# Designing a nanobody against a DUF2521 family protein

The target is a DUF2521 family protein from Bacillaceae.

Target sequence: MGIVISLEPHRIQKEWKEEKRLLQDLDVREVKATAEKVFTPVFHRFEFPYSFLEEACMDLALEAFLSGGKFSRYVENRALPFTFQLQAGAAAGGIAEELYEFMQCWVEDDPGCYYKEMKEAVDSFIMYWWKRGLETGVRKQSTDFRKR

Starting nanobody, numbered sequentially along the chain: QVQLVESGGGSVQAGGSLRLSCAASGQTSSIFILGWFRQAPGKEREGVAALNRYFDDTYYADSVKGRFTVSLDNAKNTVYLQMNSLKPEDTALYYCAAIGPRVIVDDPDLPLDYWGQGTQVTVSA

Here is the predicted structure of the unmutated complex.
Amino acid sequence: MGIVISLEPHRIQKEWKEEKRLLQDLDVREVKATAEKVFTPVFHRFEFPYSFLEEACMDLALEAFLSGGKFSRYVENRALPFTFQLQAGAAAGGIAEELYEFMQCWVEDDPGCYYKEMKEAVDSFIMYWWKRGLETGVRKQSTDFRKR
Amino acid sequence: QVQLVESGGGSVQAGGSLRLSCAASGQTSSIFILGWFRQAPGKEREGVAALNRYFDDTYYADSVKGRFTVSLDNAKNTVYLQMNSLKPEDTALYYCAAIGPRVIVDDPDLPLDYWGQGTQVTVSA
Repeated sequence: MGIVISLEPHRIQKEWKEEKRLLQDLDVREVKATAEKVFTPVFHRFEFPYSFLEEACMDLALEAFLSGGKFSRYVENRALPFTFQLQAGAAAGGIAEELYEFMQCWVEDDPGCYYKEMKEAVDSFIMYWWKRGLETGVRKQSTDFRKR
Repeated sequence: QVQLVESGGGSVQAGGSLRLSCAASGQTSSIFILGWFRQAPGKEREGVAALNRYFDDTYYADSVKGRFTVSLDNAKNTVYLQMNSLKPEDTALYYCAAIGPRVIVDDPDLPLDYWGQGTQVTVSA
């Protein structure tokens, strides 16, 4: 996974400022605690400890939070317009799939087998942080008095 | 490298039903969103219904909610649009469209990645 930087310098500066603004409201201790709470029960059934996965979980939660926050500027009447809903779903889905595929590499079972509990935990964890990012972005928009 | 082929369009009377199909072929494992758009003469293209293959979520335009149902057959890589209680206002050219994962997309007006040729639906009063 990587971020493709826009070729337009002012778009790059705008995106960076928005990310910094969003990150002001992200508590990394909460991200860590949430990941541990969600994934510890899933991995008690496997021989390796969750701690090996923690960095990846936190990295992708951060990516999900920023992704959701970037979509907040397109919210109209408390919802994303149809085309943005499609792009949002693709963005969130890509992040969730990346985390799930990473976790599958740590289990010894056949890659063709799916793990319902693992997939459900990944999906809920990524969607949670994605939605938190969206909500944070919307709140910062609503309290921005520069529009006055 | 993804091809989308629509089928199932036609003419029906108001109150009738049609089922559209969109078969996807090529590098379909990279497709996360499959959906339907429509364009009536003299109007802008609008979204109708779509689904997210990863989260199994569906999206509907308000004008079709409750009347249309989108579904997916993963084995055939085919998305369906069941259209019930059709109205003359549903008359349009219906397009299948698809999106794969995106790294950075900051413009909602960017074209969807793949489009079909369209299939005509005509609803007479």

All structures and binding changes here are computational predictions, not measurements.

## CDR3 and the floor of the interface

The first trial is D106N, in CDR3. The binder's D106 forms a salt bridge with the target's R73 and a backbone hydrogen bond with Y74, but also lies near the like-charged E15. Once the D106N variant is adopted, the binder is predicted to bind about as before.

The asparagine only grazes the target's K70, while small contacts appear elsewhere, including a backbone hydrogen bond from binder L110 to target Q87. Removing the charge gives up an attraction and a repulsion together, and these may roughly cancel. The starting design remains the baseline, the design on which each new mutation is tried.

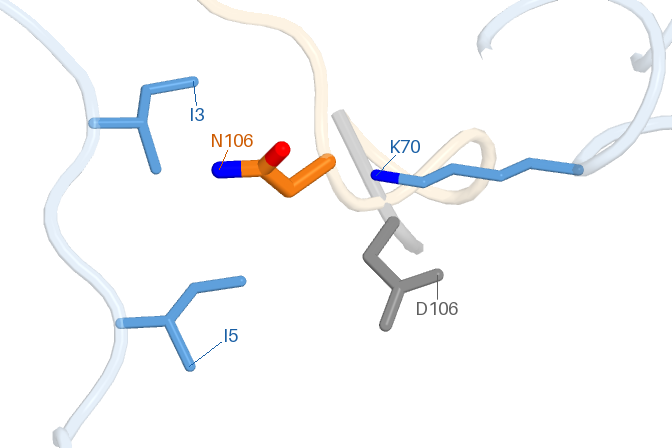
D106N near the target's I3, I5 and K70, with the old side chain in gray, the new one in orange and target residues in blue. Here and below, any dashes link polar atoms that lie close in one sampled model; the text follows the consensus of the predictions, so the two can differ.

The next trial combines A50L in CDR2 with P108Q in CDR3. A50 rests against the target's F82 and L86, and P108 against its F84. In this binder, the pair reduces predicted binding.

The variant cannot be placed reliably on the target, so there are no new contacts to read. Leucine may crowd a space sized for alanine, or glutamine may be a poor partner for an aromatic ring, but the two effects cannot be separated. Neither mutation is kept.

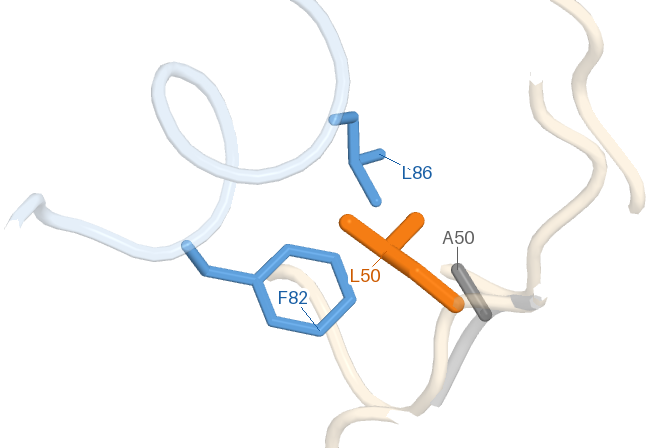
A50L beside the target's F82 and L86.

## CDR1 and CDR2 along the alanine- and glycine-rich helix

F55H changes a CDR2 phenylalanine that lies across the target's A92, G93 and A96 and reaches D123 and M127. According to the prediction, the F55H variant binds worse than the baseline.

Again, no dependable pose emerges. Alanine and glycine leave a shallow, nonpolar surface on a helix, and the smaller, more polar histidine probably covers it less well. F55 stays.

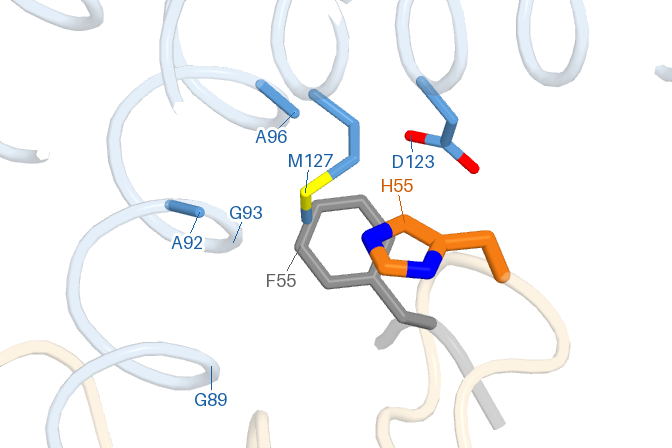
F55H with the target's A92, G93, A96, D123 and M127.

I33M in CDR1 is paired with L110I in CDR3. I33 contacts the target's L86 and A90, while L110 only brushes Q87. With both adopted, the binder is expected to hold the target much as before.

M33 keeps the same partners and adds the target's G89, and I110 remains marginal. Both mutations exchange one hydrophobic side chain for another of similar size, which may explain the small effect. The baseline is unchanged.

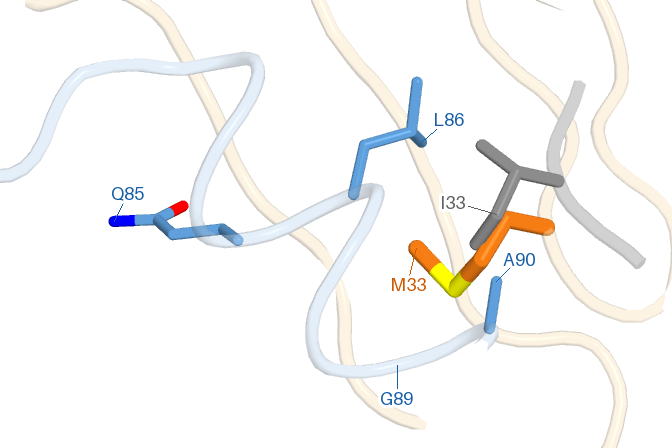
I33M near the target's Q85, L86, G89 and A90.

F55Y adds a hydroxyl to the ring that covers the target's A92, G93, A96, D123 and M127. In this binder, F55Y reduces computed binding.

The model finds no convincing placement for the variant. Histidine and tyrosine differ in size, yet both bring a polar group, so this site plausibly prefers a wholly nonpolar ring. F55 is retained.

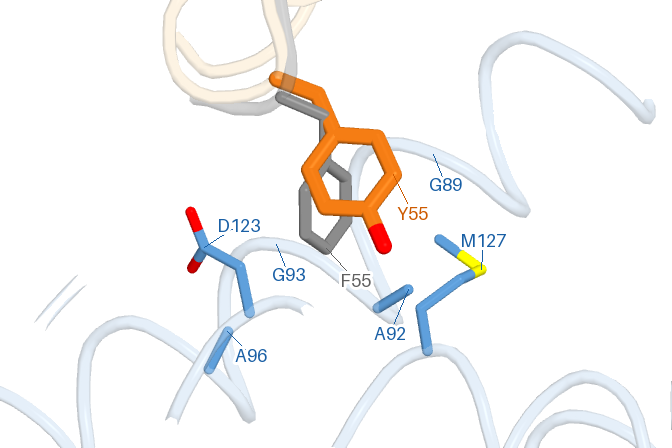
F55Y with the target's A92, G93, A96, D123 and M127.

## The middle of CDR3

I104G removes a CDR3 side chain that has no consistent contact with the target. According to the prediction, the I104G variant binds better than the baseline.

The glycine itself only skims the target's E63. Elsewhere, binder Y54 gains contact with target K119, and the binder's L110 forms a backbone hydrogen bond with Q87. Those same gains accompany D106N without benefit, so they hardly explain the result. Glycine may instead let the loop settle into a shape that the branched isoleucine resists. I104G joins the baseline.

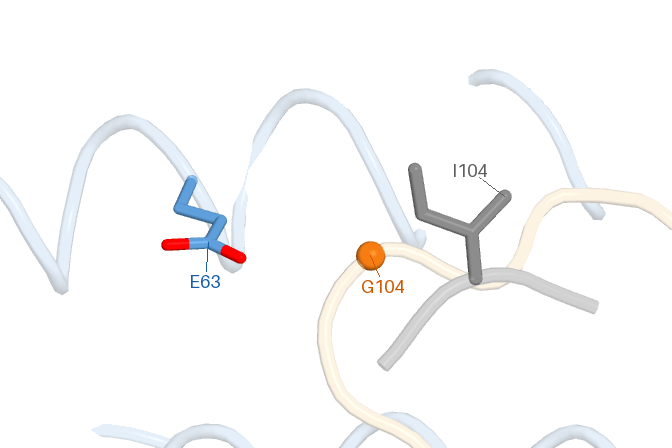
I104G near the target's E63.

V105P alters the neighboring residue, which in this baseline makes only glancing contact with the target's F71 and A91. Once the V105P variant is adopted, the binder is predicted to bind far more tightly.

The proline nestles against the target's K70, F71, Y74 and F84. Binder I99 and R102 now pack against target Q87, although R102 and L110 lose their hydrogen bonds to it, and binder N52 bonds to the target's G89 backbone. Proline stacks well on aromatic rings and restricts the backbone, so it probably both fills this pocket and steadies the loop. V105P is carried forward.

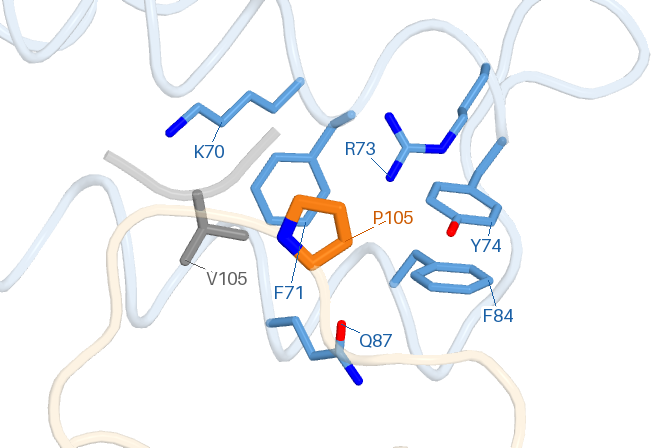
V105P among the target's K70, F71, Y74 and F84.

## Position 54 and the neighboring loops

This trial couples Y54G with G104I. The CDR2 tyrosine spreads over the target's G93, A96, E97, K119 and D123 and hydrogen-bonds to D123, while G104 lightly touches K70 and F71. In this binder, the two mutations sharply reduce predicted binding.

G54 retains only a trace of contact with the target's K119 and D123. I104 packs against F71, but binder R102 leaves target Q87 and A90, and binder V103 loses its backbone hydrogen bond to S67. Stripping away the ring and undoing I104G could each contribute. Both mutations are discarded.

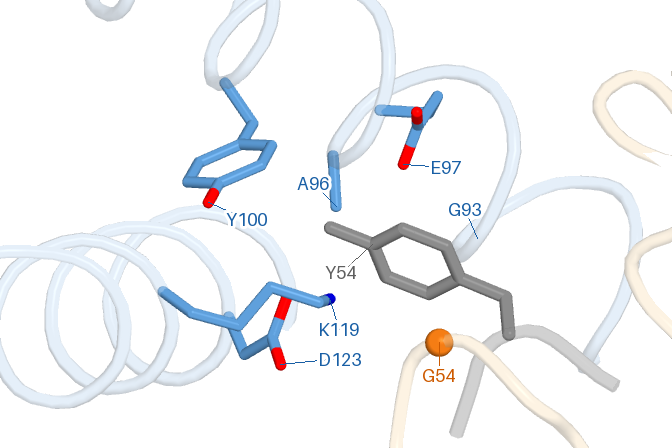
Y54G with the target's G93, A96, E97, K119 and D123.

I33M returns, now with Y54M. Here I33 contacts the target's L86, and Y54 again spans G93, A96, E97, K119 and D123. According to the prediction, this variant binds far worse than the baseline.

M33 adds the target's G89. M54 shifts toward A92, I126 and M127, giving up E97, K119 and the hydrogen bond to D123. The bond from binder N52 to target G89 also disappears, as does some packing by binder Y59 and R102. The earlier tolerance of I33M casts suspicion on Y54M, which may intrude on the surface that binder F55 uses, but that test had a different background. The baseline stands.

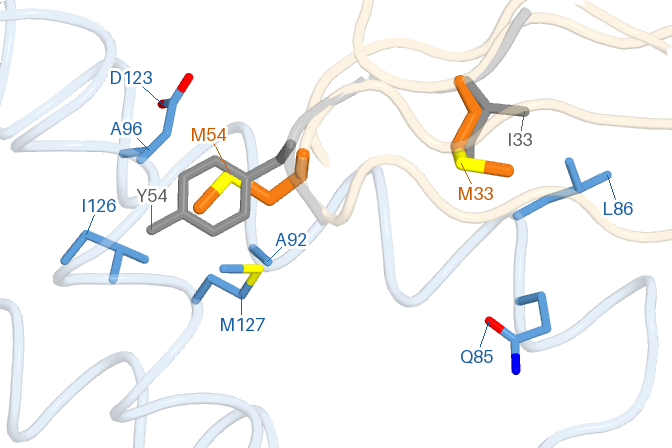
Y54M and I33M with the target's L86, A92, A96, D123, I126 and M127.

## CDR3 around the aromatic cluster and Q87

P105T and P111D replace two CDR3 prolines. P105 sits against the target's K70, F71, Y74 and F84, and P111 makes a backbone hydrogen bond to Q87. With this pair adopted, the binder is predicted to bind much more loosely.

T105 has no lasting contact, and D111 scarcely reaches the target's Q87. Binder N52 and V103 lose their hydrogen bonds, and R102 its packing on Q87. The loop has probably lost both an anchor and some rigidity, though each mutation's share is unknown. Both prolines stay.

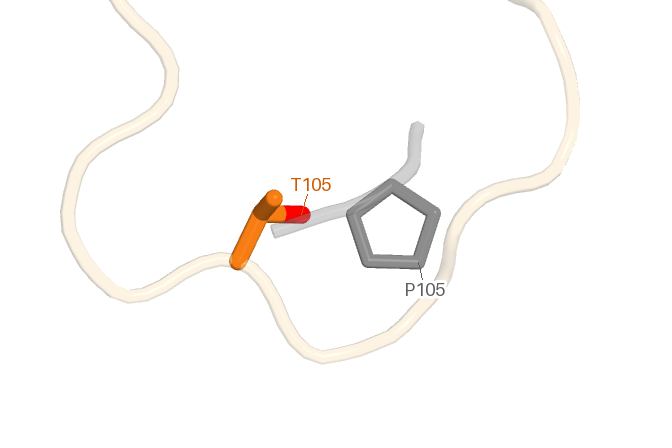
Close-up of P105T in the binder.

P105V with D106P moves the proline one place along the chain. Beforehand, P105 occupies the target's aromatic pocket and the D106 backbone bonds to Q87. In this binder, the pair reduces modelled binding.

P106 takes over the contacts with the target's K70, F71, Y74 and F84, leaving V105 just brushing E15. Binder D107 now bonds to Q87, and Y54 to the backbone of target E97. However, binder I99 and R102 lose their packing on Q87, and V103 its bond to S67. The pocket appears to welcome proline, but shifting the loop's register seems to cost contacts upstream. The variant is set aside.

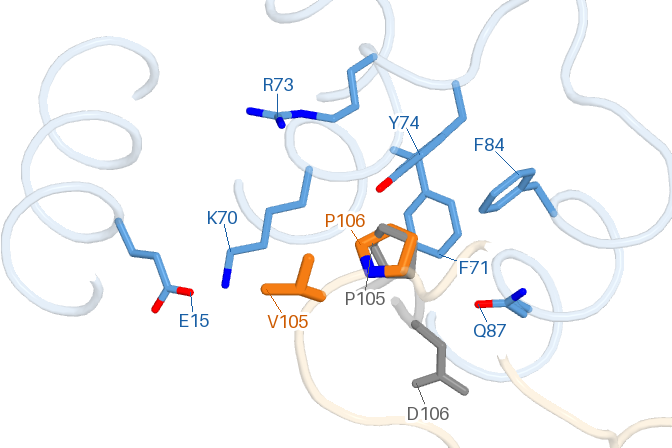
D106P and P105V with the target's E15, K70, F71, Y74, F84 and Q87.

Next come D106S and L112M. D106 bonds to the target's Q87 through the backbone, and L112 lies at the fringe of T83 and Q87. According to the prediction, this variant binds better than the baseline.

S106 keeps the backbone bond and adds another hydrogen bond to Q87, while M112 reaches the target's L86. The framework residue F37 moves from target F82 to T83, and binder P108 loses contact with Y74. A small hydroxyl suits glutamine's amide and a flexible methionine suits leucine, so either or both may be responsible. Both enter the baseline.

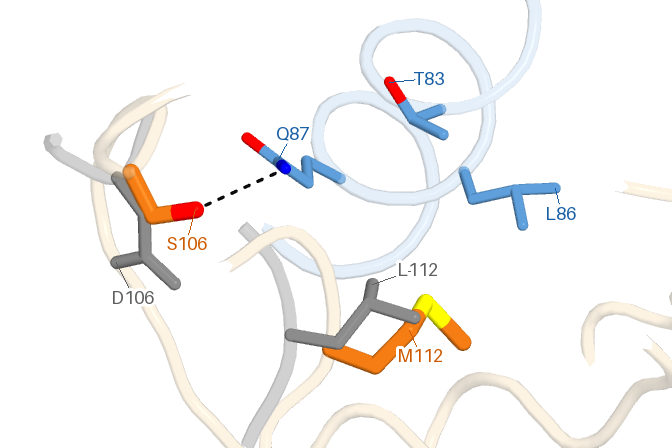
D106S and L112M with the target's T83, L86 and Q87.

## The CDR2 and CDR3 contacts across the helical face

Y54T shortens the residue that covers the target's G93, A96, E97, K119 and D123, with a hydrogen bond to D123 and a backbone bond to K119. Once the Y54T variant is adopted, predicted binding stays about the same.

Threonine still touches G93 and E97, keeps the K119 bond, and hydrogen-bonds to E97 instead of D123. Binder R102 loses contact with target A90 and A91. The ring therefore seems dispensable, perhaps because a hydroxyl can still find an acidic partner, which neither glycine nor methionine offers. The baseline keeps Y54.

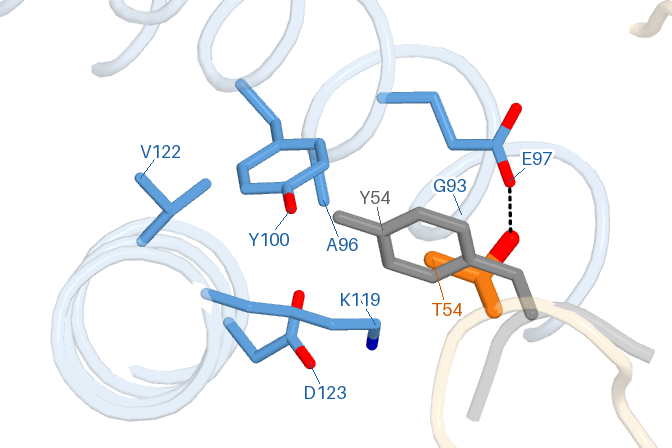
Y54T with the target's G93, A96, E97, K119 and D123.

I99L rearranges the branching of a CDR3 side chain that contacts the target's L86, Q87 and A90. In this binder, I99L leaves computed binding essentially unaltered.

Leucine holds on to Q87 and A90 but loses L86. Several other binder residues already cover L86, which may make the loss inexpensive. I99 remains.

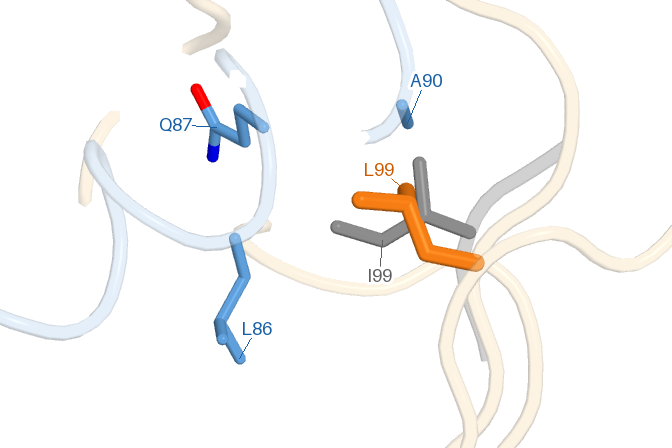
I99L beside the target's L86, Q87 and A90.

F55N is combined with P105V. F55 covers the target's A92, G93, A96, D123 and M127, and P105 meets K70, F71, Y74 and F84. According to the prediction, this variant binds far worse than the baseline.

N55 makes no stable contact, and V105 merely grazes the target's F71. Binder N52, Y54 and R102 also lose contacts. The result agrees with the earlier single mutations at both positions, so both changes probably contribute. Neither is kept.

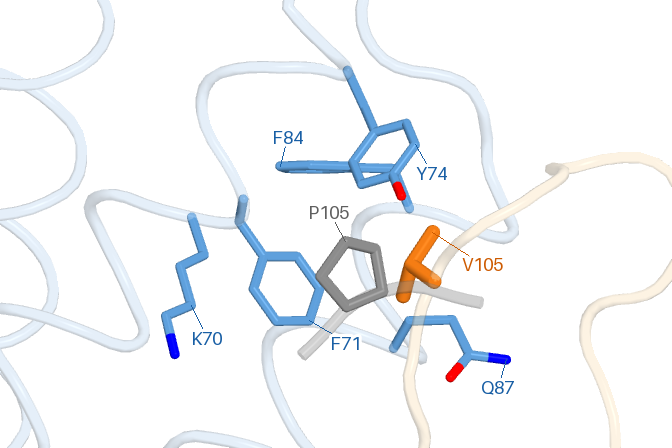
P105V with the target's K70, F71, Y74, F84 and Q87.

## The whole interface

The best design carries I104G, V105P, D106S and L112M. It has a confidently modelled interface and is predicted to bind far better than the starting nanobody.

Final sequence: QVQLVESGGGSVQAGGSLRLSCAASGQTSSIFILGWFRQAPGKEREGVAALNRYFDDTYYADSVKGRFTVSLDNAKNTVYLQMNSLKPEDTALYYCAAIGPRVGPSDPDLPMDYWGQGTQVTVSA

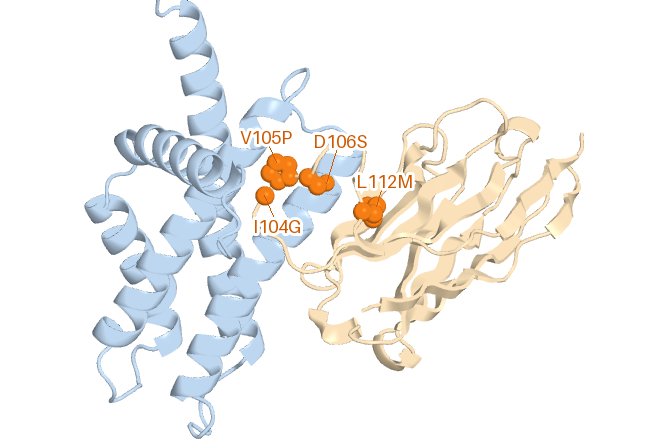
The final complex, with the target in pale blue, the binder in pale orange and side chains that differ from the start as orange spheres.

The predictions favor two nonpolar anchors on the binder: proline at 105 against the target's K70, F71, Y74 and F84, and phenylalanine at 55 over A92, G93, A96 and M127. They also favor glycine at 104 and, as a pair, serine at 106 to bond with the target's Q87 and methionine at 112 to meet L86.

Binder positions 33 and 99 appear to tolerate similar hydrophobic side chains, and position 54 accepts tyrosine or threonine, both able to bond to a nearby acid. The predictions disfavor polar replacements for F55 and removing or shifting P105. Glycine or methionine at 54, and A50L, P108Q and P111D, also call for caution, although each was tested only alongside another mutation.